# Nanobody mutations at the interface with ferrous iron transport protein A

The target is ferrous iron transport protein A from Bacillota.

Target sequence: MPLTMVNVGEVNKIRKIGGNEETRRFLENLGFVAGSEVTVLSTIGGNVIVNIKDSRIAINQDMARHIMV

Starting nanobody, numbered sequentially along the chain: QVQLVESGGGVVQTGDSLMLSCTVSGHPFSILVMGWFRQTPRKQREFVAAIDNVFGELIYGNSVKGRFTVSRDNAKNMVYLRMNSLKPEDTAVYFCAVSLYFVGPQRRPDDYNYWGQGTQVTVSS

The two are predicted to dock like this:
Amino acid sequence: MPLTMVNVGEVNKIRKIGGNEETRRFLENLGFVAGSEVTVLSTIGGNVIVNIKDSRIAINQDMARHIMV
Amino acid sequence: QVQLVESGGGVVQTGDSLMLSCTVSGHPFSILVMGWFRQTPRKQREFVAAIDNVFGELIYGNSVKGRFTVSRDNAKNMVYLRMNSLKPEDTAVYFCAVSLYFVGPQRRPDDYNYWGQGTQVTVSS
């Protein structure tokens, strides 16, 4: 399911990154890769705040929906 | 591809004001951070100012605090730097930079995804 549909606070494992090649490279460079753990910490004004590889990162929902868990 | 175009640079006198602007285009996602850096020939890029679209926070480098103001126009994808009380030490190439993500206070160049080509600001005595 897309990361935008998970419950806040749940640890999820990334299954794949969708979208075009540019989107996949961008997300992978931030640490969103298959097999990595990701946790949604909150949502603010169309942005998703996540924990990935012990870093807090905010990305917009359009970007977050490409992260499949 | 993402393009950033700075404008408003030039030669001014000590004590003058100047406004820089930067237009951002070609990005597939909303911009989350817009910032300004500057560089002189002998130094690394120095953080000047930034504004985020997550919390709406403004951050400034210590050397410009109280004199410079950063702002943005989200509808036009523009970021501005208003520079007041300019000093010769402010002479530099000024770069705008943007990030499609936010990791807290983004003062380091490595935190920014896309960069403009820079615009020269020269402050004469």

All structures and effects described here are computed rather than measured, and real binding may differ.

## Side chains of the binding loops

The first mutant changes Tyr101 to Gly in the binder's CDR3. The starting design cannot be placed reliably on the target, so its residues have no known contacts. Here the mutation lowers predicted binding. The mutant's position is also uncertain, but losing a large side chain and loosening the backbone could both contribute.

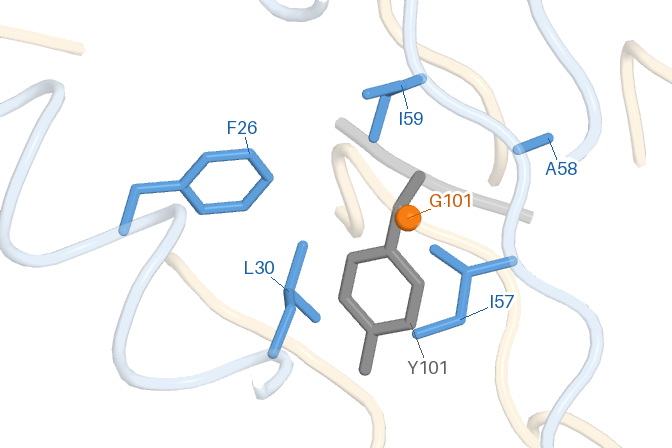
Tyr101 to Gly near target Phe26, Leu30 and Ile57, with the old side chain in gray, the new one in orange and target residues in blue. These views use one predicted model apiece and draw its polar contacts as dashes; some don't hold up in repeat predictions, and the text doesn't count them.

The next mutant changes the same residue, Tyr101, to Val. This mutation seems inconsequential for predicted binding and is not kept. The complex remains undefined, although valine may preserve some hydrophobic surface that glycine lacks.

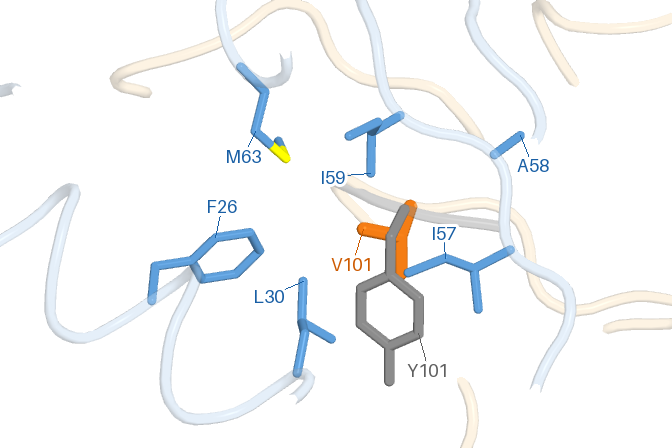
Tyr101 to Val, with target Phe26, Leu30, Ile57 and Met63.

Val103 to Phe enlarges another CDR3 residue with no assigned partner. The mutant's predicted engagement with the target remains about steady, and the starting design is retained. The added ring yields no dependable binding position.

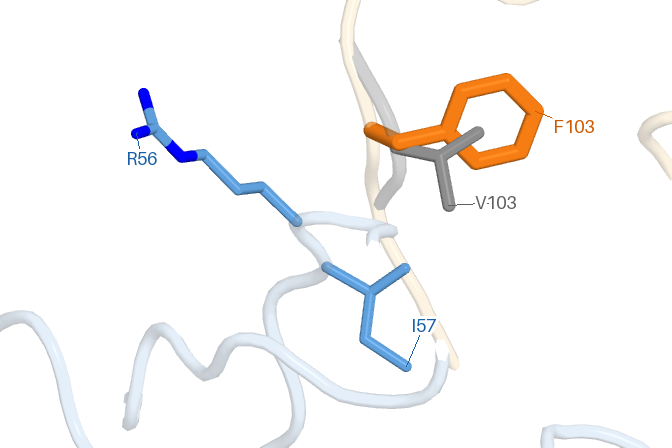
Val103 to Phe, with target Arg56 and Ile57.

In CDR1, Leu32 to Phe replaces a branched side chain, whose contacts are likewise unknown, with a ring. As a result, predicted affinity is lost. Neither structure is certain enough to show why.

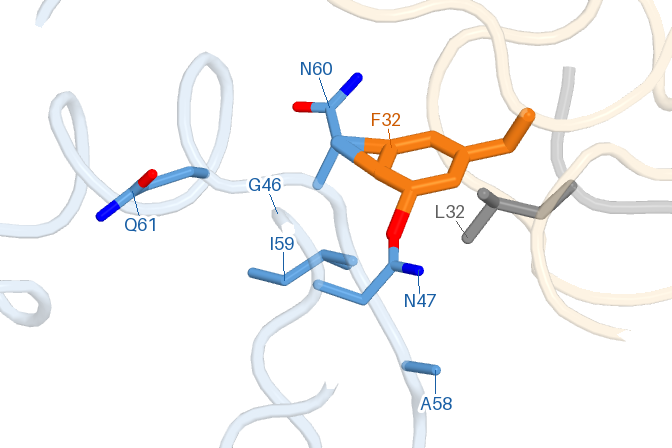
Leu32 to Phe, with target Asn47, Ala58, Ile59 and Asn60.

One mutant combines Phe29 to His in CDR1 with Phe55 to Leu in CDR2, where neither phenylalanine has an established contact. With both installed, the nanobody is expected to be an inferior binder. Its placement stays unresolved, and the effects of the two mutations cannot be separated.

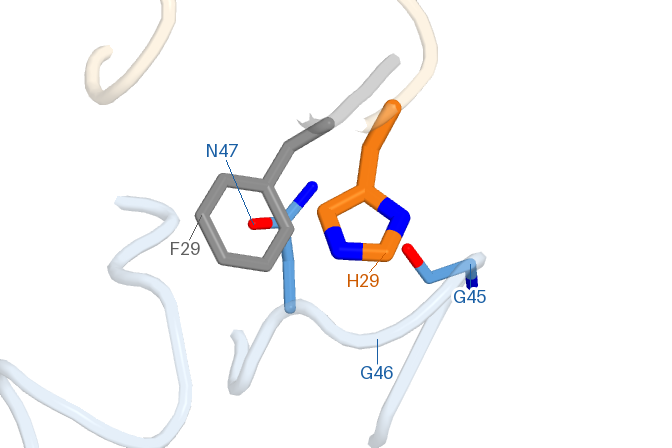
Phe29 to His, with target Gly45, Gly46 and Asn47 and the old binder laid onto the new pose.

Another pairs Ile31 to Val in CDR1 with Val103 to Arg in CDR3, again at positions without known partners. Here the mutations raise predicted binding, and this mutant becomes the best design so far. The nanobody now takes a defined position, with Arg103 lying against Ile57 in a target strand and Val31 making no consistent contact. Arginine's long aliphatic stem could cover the isoleucine while its charge stays in water, but neither mutation can be credited alone.

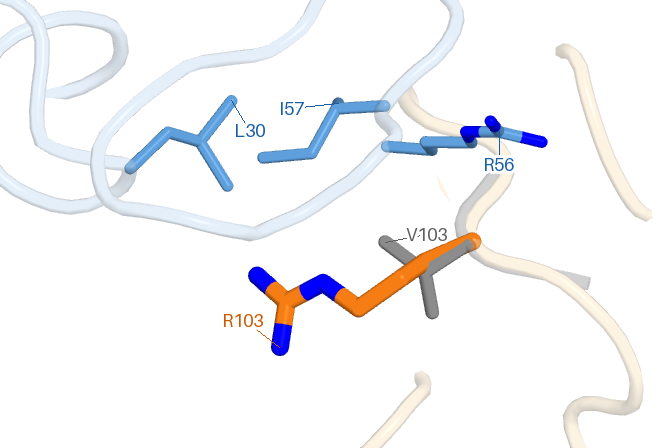
Val103 to Arg, with target Leu30, Arg56 and Ile57.

## The target's strands and the Phe26 helix

Val54 to Trp in CDR2 is combined with Leu100 to Trp in CDR3. Val54 grazes target strand residues Ile44, Asn47, Ile49 and Ala58, while Leu100 rests on Phe26 in a target helix. Placed in the best design so far, the pair appears highly unfavorable to predicted binding. The defined binding position is lost, perhaps because one or both tryptophans are too bulky.

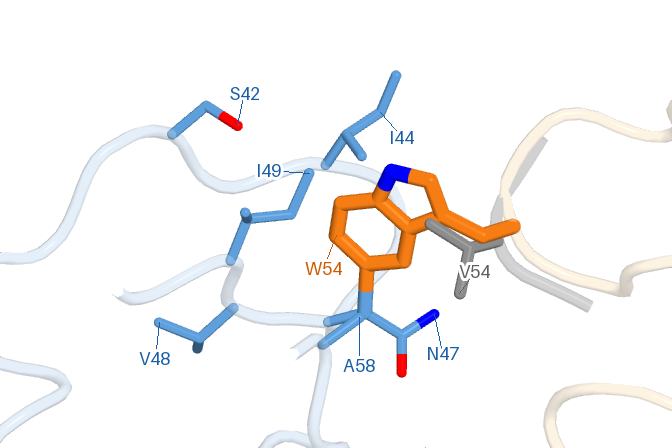
Val54 to Trp, with target Ile44, Asn47, Ile49 and Ala58.

Leu32 to Tyr alters a CDR1 residue that now sits against target Ala58 and Ile59. The mutant's predicted engagement with the target fades sharply. No reliable complex remains. Together with the phenylalanine result, this suggests that a rigid ring fits this stretch of strand less well than leucine does.

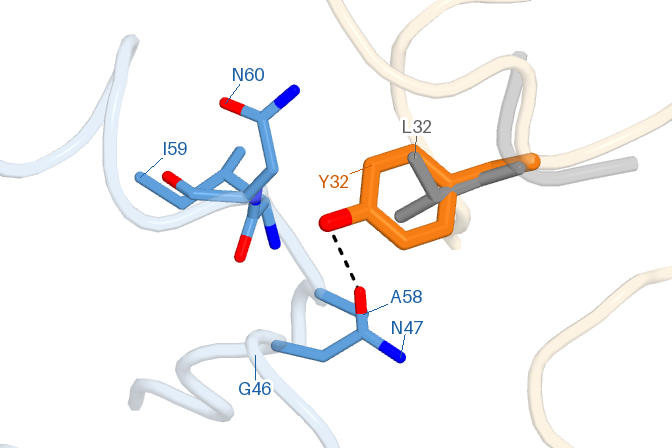
Leu32 to Tyr, with target Asn47, Ala58, Ile59 and Asn60.

Tyr101 to His changes the CDR3 residue that spans target Phe26, Leu30 and Ile57, a hydrophobic patch between helix and strand. As a result of the mutation, predicted affinity drops. The mutant's contacts are uncertain, but the smaller, more polar histidine ring probably covers this patch poorly.

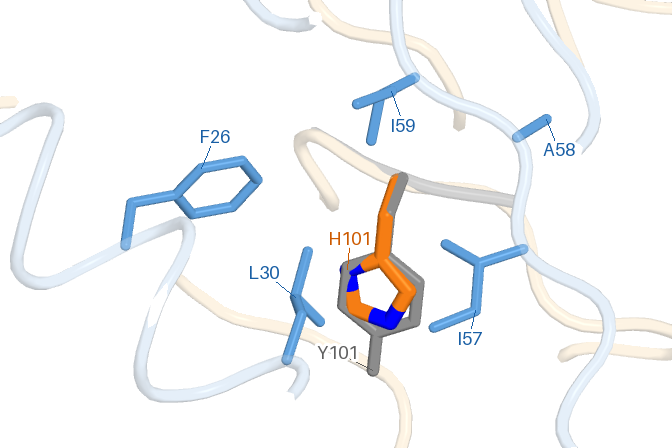
Tyr101 to His, with target Phe26, Leu30 and Ile57.

Val54 to Tyr is a single mutation at the CDR2 position that lightly brushes target Ile44, Asn47, Ile49 and Ala58. With it installed, the nanobody is expected to be a far inferior binder. It no longer settles on the target. Valine's light contact apparently does not mean there is room for a large ring, which also fits the double tryptophan mutant.

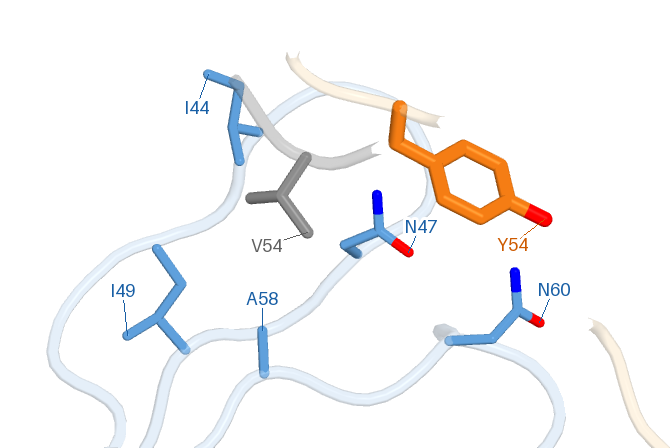
Val54 to Tyr, with target Ile44, Asn47, Ile49 and Ala58 and the mutant laid onto the earlier design's pose.

Arg103 to Leu replaces the CDR3 side chain lying along target Ile57. Here the mutation lowers predicted binding. The placement becomes uncertain, even though leucine would normally suit an isoleucine partner. Valine and phenylalanine at this position also accompany undefined complexes, so arginine's reach or charge may matter more than hydrophobicity.

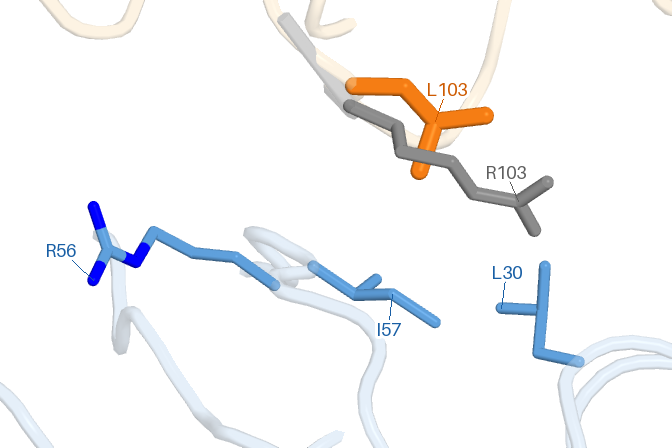
Arg103 to Leu, with target Leu30, Arg56 and Ile57.

Leu100 to Phe puts a ring in place of the CDR3 leucine that meets target Phe26. This mutation seems unfavorable to predicted binding. No stacking between the rings can be established, because the complex loses definition. Leucine may simply fit the space beside the helix better, as the double tryptophan mutant also allows.

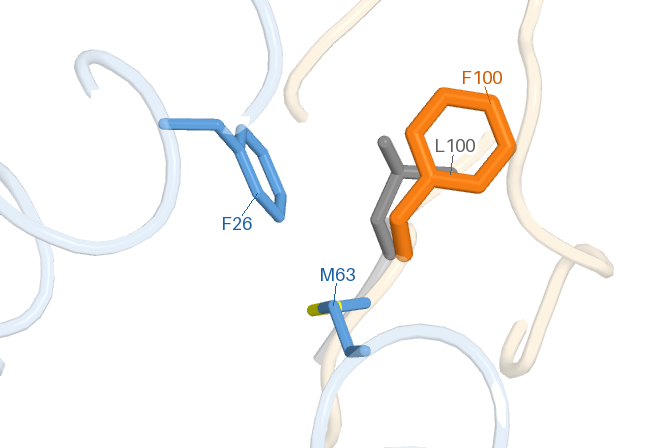
Leu100 to Phe, with target Phe26 and Met63.

Phe102 to Tyr adds a hydroxyl to a CDR3 residue that touches target Ala58 and forms a main-chain to main-chain hydrogen bond with it. The mutant's predicted engagement remains about steady, and the mutation is not adopted. Tyrosine preserves both interactions, probably because the ring is retained and the bond uses no side-chain atoms.

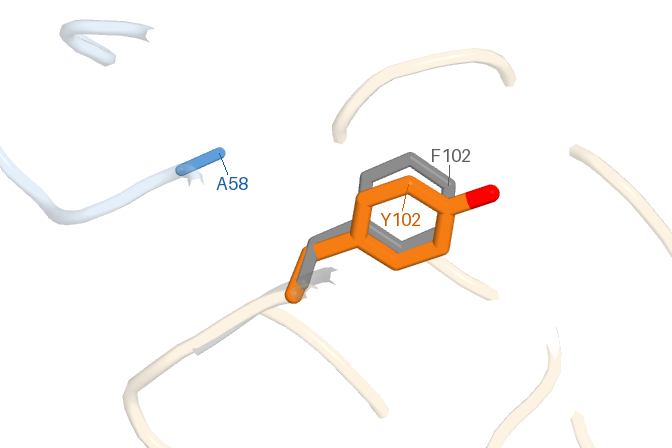
Phe102 to Tyr, with target Ala58.

## CDR1 and CDR3 at the interface

Ser30 to His enlarges a binder CDR1 residue that contacts target Asn60. As a result, predicted affinity is gained, and this mutant becomes the best design so far. His30 keeps the Asn60 contact and also reaches Asp62 in a target helix, while binder Phe29 loses its contact with target Met63. A longer polar side chain able to donate hydrogen bonds plausibly suits this amide and acid pair.

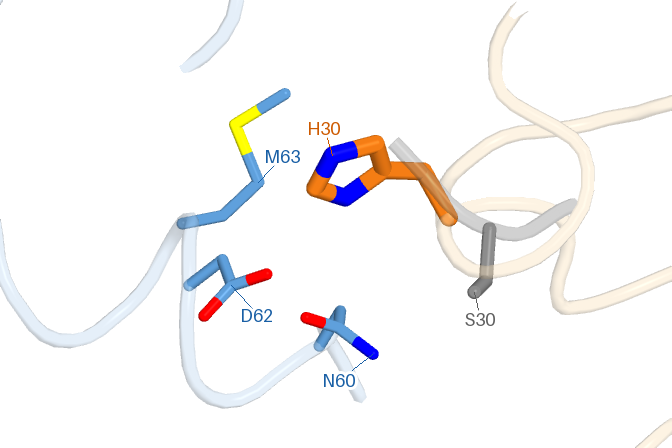
Ser30 to His, with target Asn60, Asp62 and Met63.

Leu32 to His changes the CDR1 residue now nestled among target Asn47, Ala58 and Ile59. With histidine installed, the nanobody is expected to be a far inferior binder. Its position on the target becomes unreliable. Phenylalanine, tyrosine and histidine differ in polarity yet all fare worse than leucine, which points to shape as the likely constraint.

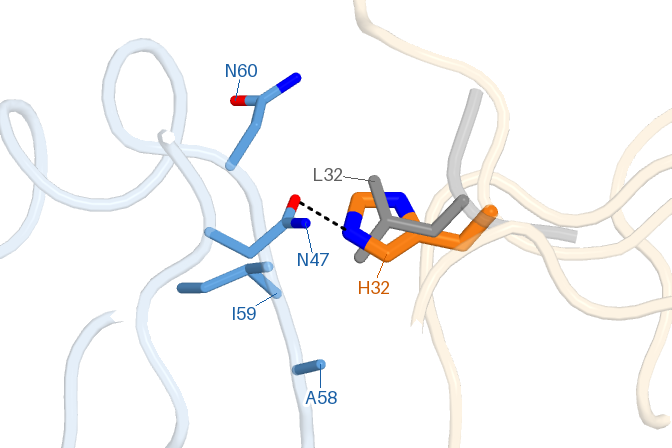
Leu32 to His, with target Asn47, Ala58, Ile59 and Asn60.

Tyr101 to Ala removes the CDR3 ring covering target Phe26, Leu30 and Ile57. Here the mutation greatly lowers predicted binding. The complex is no longer well defined, and a methyl group probably leaves much of the patch bare. A need for hydrophobic bulk also fits the glycine and histidine results. Valine was neutral, but only in a design that had no settled position to lose.

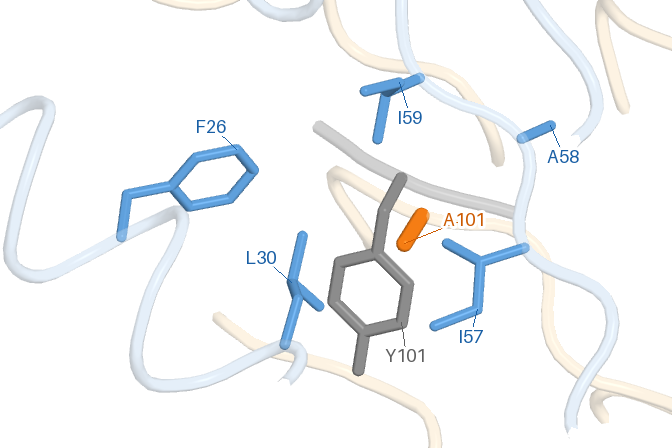
Tyr101 to Ala, with target Phe26, Leu30 and Ile57.

Phe29 to Ser shrinks a CDR1 residue that now has no lasting contact with the target. This mutation appears highly favorable to predicted binding, and the mutant becomes the best design so far. Ser29 forms a backbone hydrogen bond to target Asn60. Removing an unengaged ring may let the loop settle closer to the strand. The earlier histidine at this position kept a ring, although it came with a second mutation and is not directly comparable.

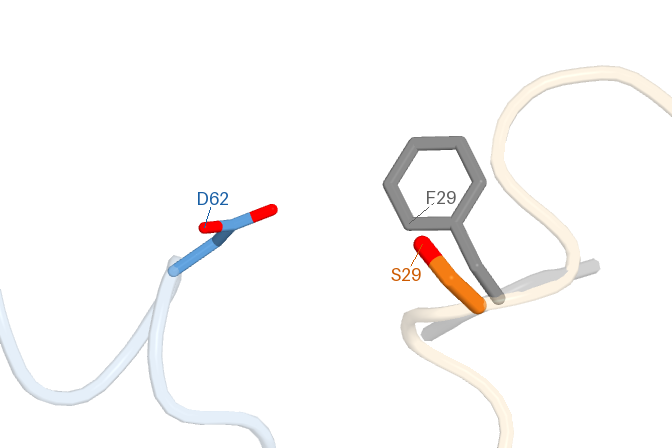
Phe29 to Ser, with target Asp62.

Phe102 to Tyr is tested again alongside the revised CDR1, with Phe102 still bonded through its main chain to that of target Ala58. The mutant's predicted engagement remains about steady, so phenylalanine stays. Tyr102 makes the same bond, and its hydroxyl appears to add little.

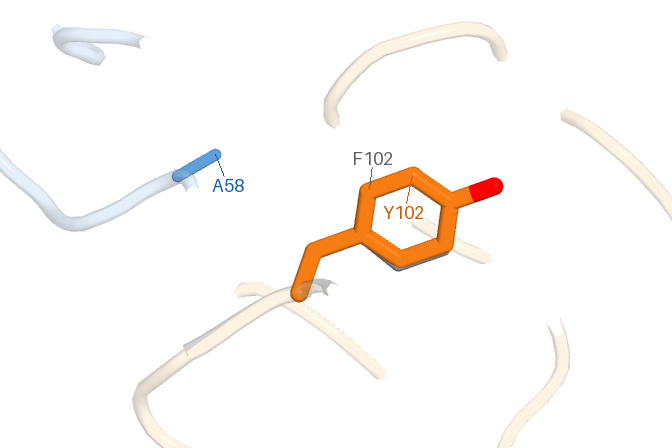
Phe102 to Tyr, with target Ala58.

## The interface as a whole

The best design overall carries Phe29 to Ser, Ser30 to His, Ile31 to Val and Val103 to Arg. It is predicted to bind far better than the starting nanobody, and its interface is modelled with confidence.

Final sequence: QVQLVESGGGVVQTGDSLMLSCTVSGHPSHVLVMGWFRQTPRKQREFVAAIDNVFGELIYGNSVKGRFTVSRDNAKNMVYLRMNSLKPEDTAVYFCAVSLYFRGPQRRPDDYNYWGQGTQVTVSS

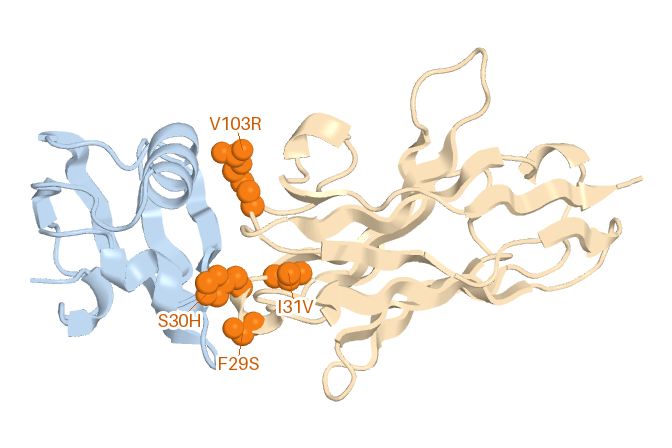
The final complex, with the target in pale blue, the binder in pale orange and side chains that differ from the start as orange spheres.

The predictions favor a binder that follows the target strand from Ile57 to Asn60 and covers the adjacent hydrophobic patch. In CDR3, this calls for leucine at position 100 against target Phe26 and a large, mostly hydrophobic side chain, here Tyr101, across target Phe26, Leu30 and Ile57. Position 102 bonds to the main chain of target Ala58 and accepts either phenylalanine or tyrosine. Arginine is preferred over leucine at position 103, beside target Ile57. Binder Tyr114 also hydrogen bonds to target Glu22, although no mutant tests its importance.

In CDR1, the predictions favor a small residue at position 29, where serine makes a backbone hydrogen bond to target Asn60. They also favor a polar side chain with some reach at position 30, where histidine touches target Asn60 and, in the final design, hydrogen bonds to target Asp62. Leucine suits position 32, against target Asn47, Ala58, Ile59 and Asn60.

The predictions disfavor aromatic rings at binder positions 32, 54 and 100, where the existing aliphatic side chains seem to fit better. They also argue against glycine, alanine or histidine in place of Tyr101, and against keeping a bulky phenylalanine at position 29.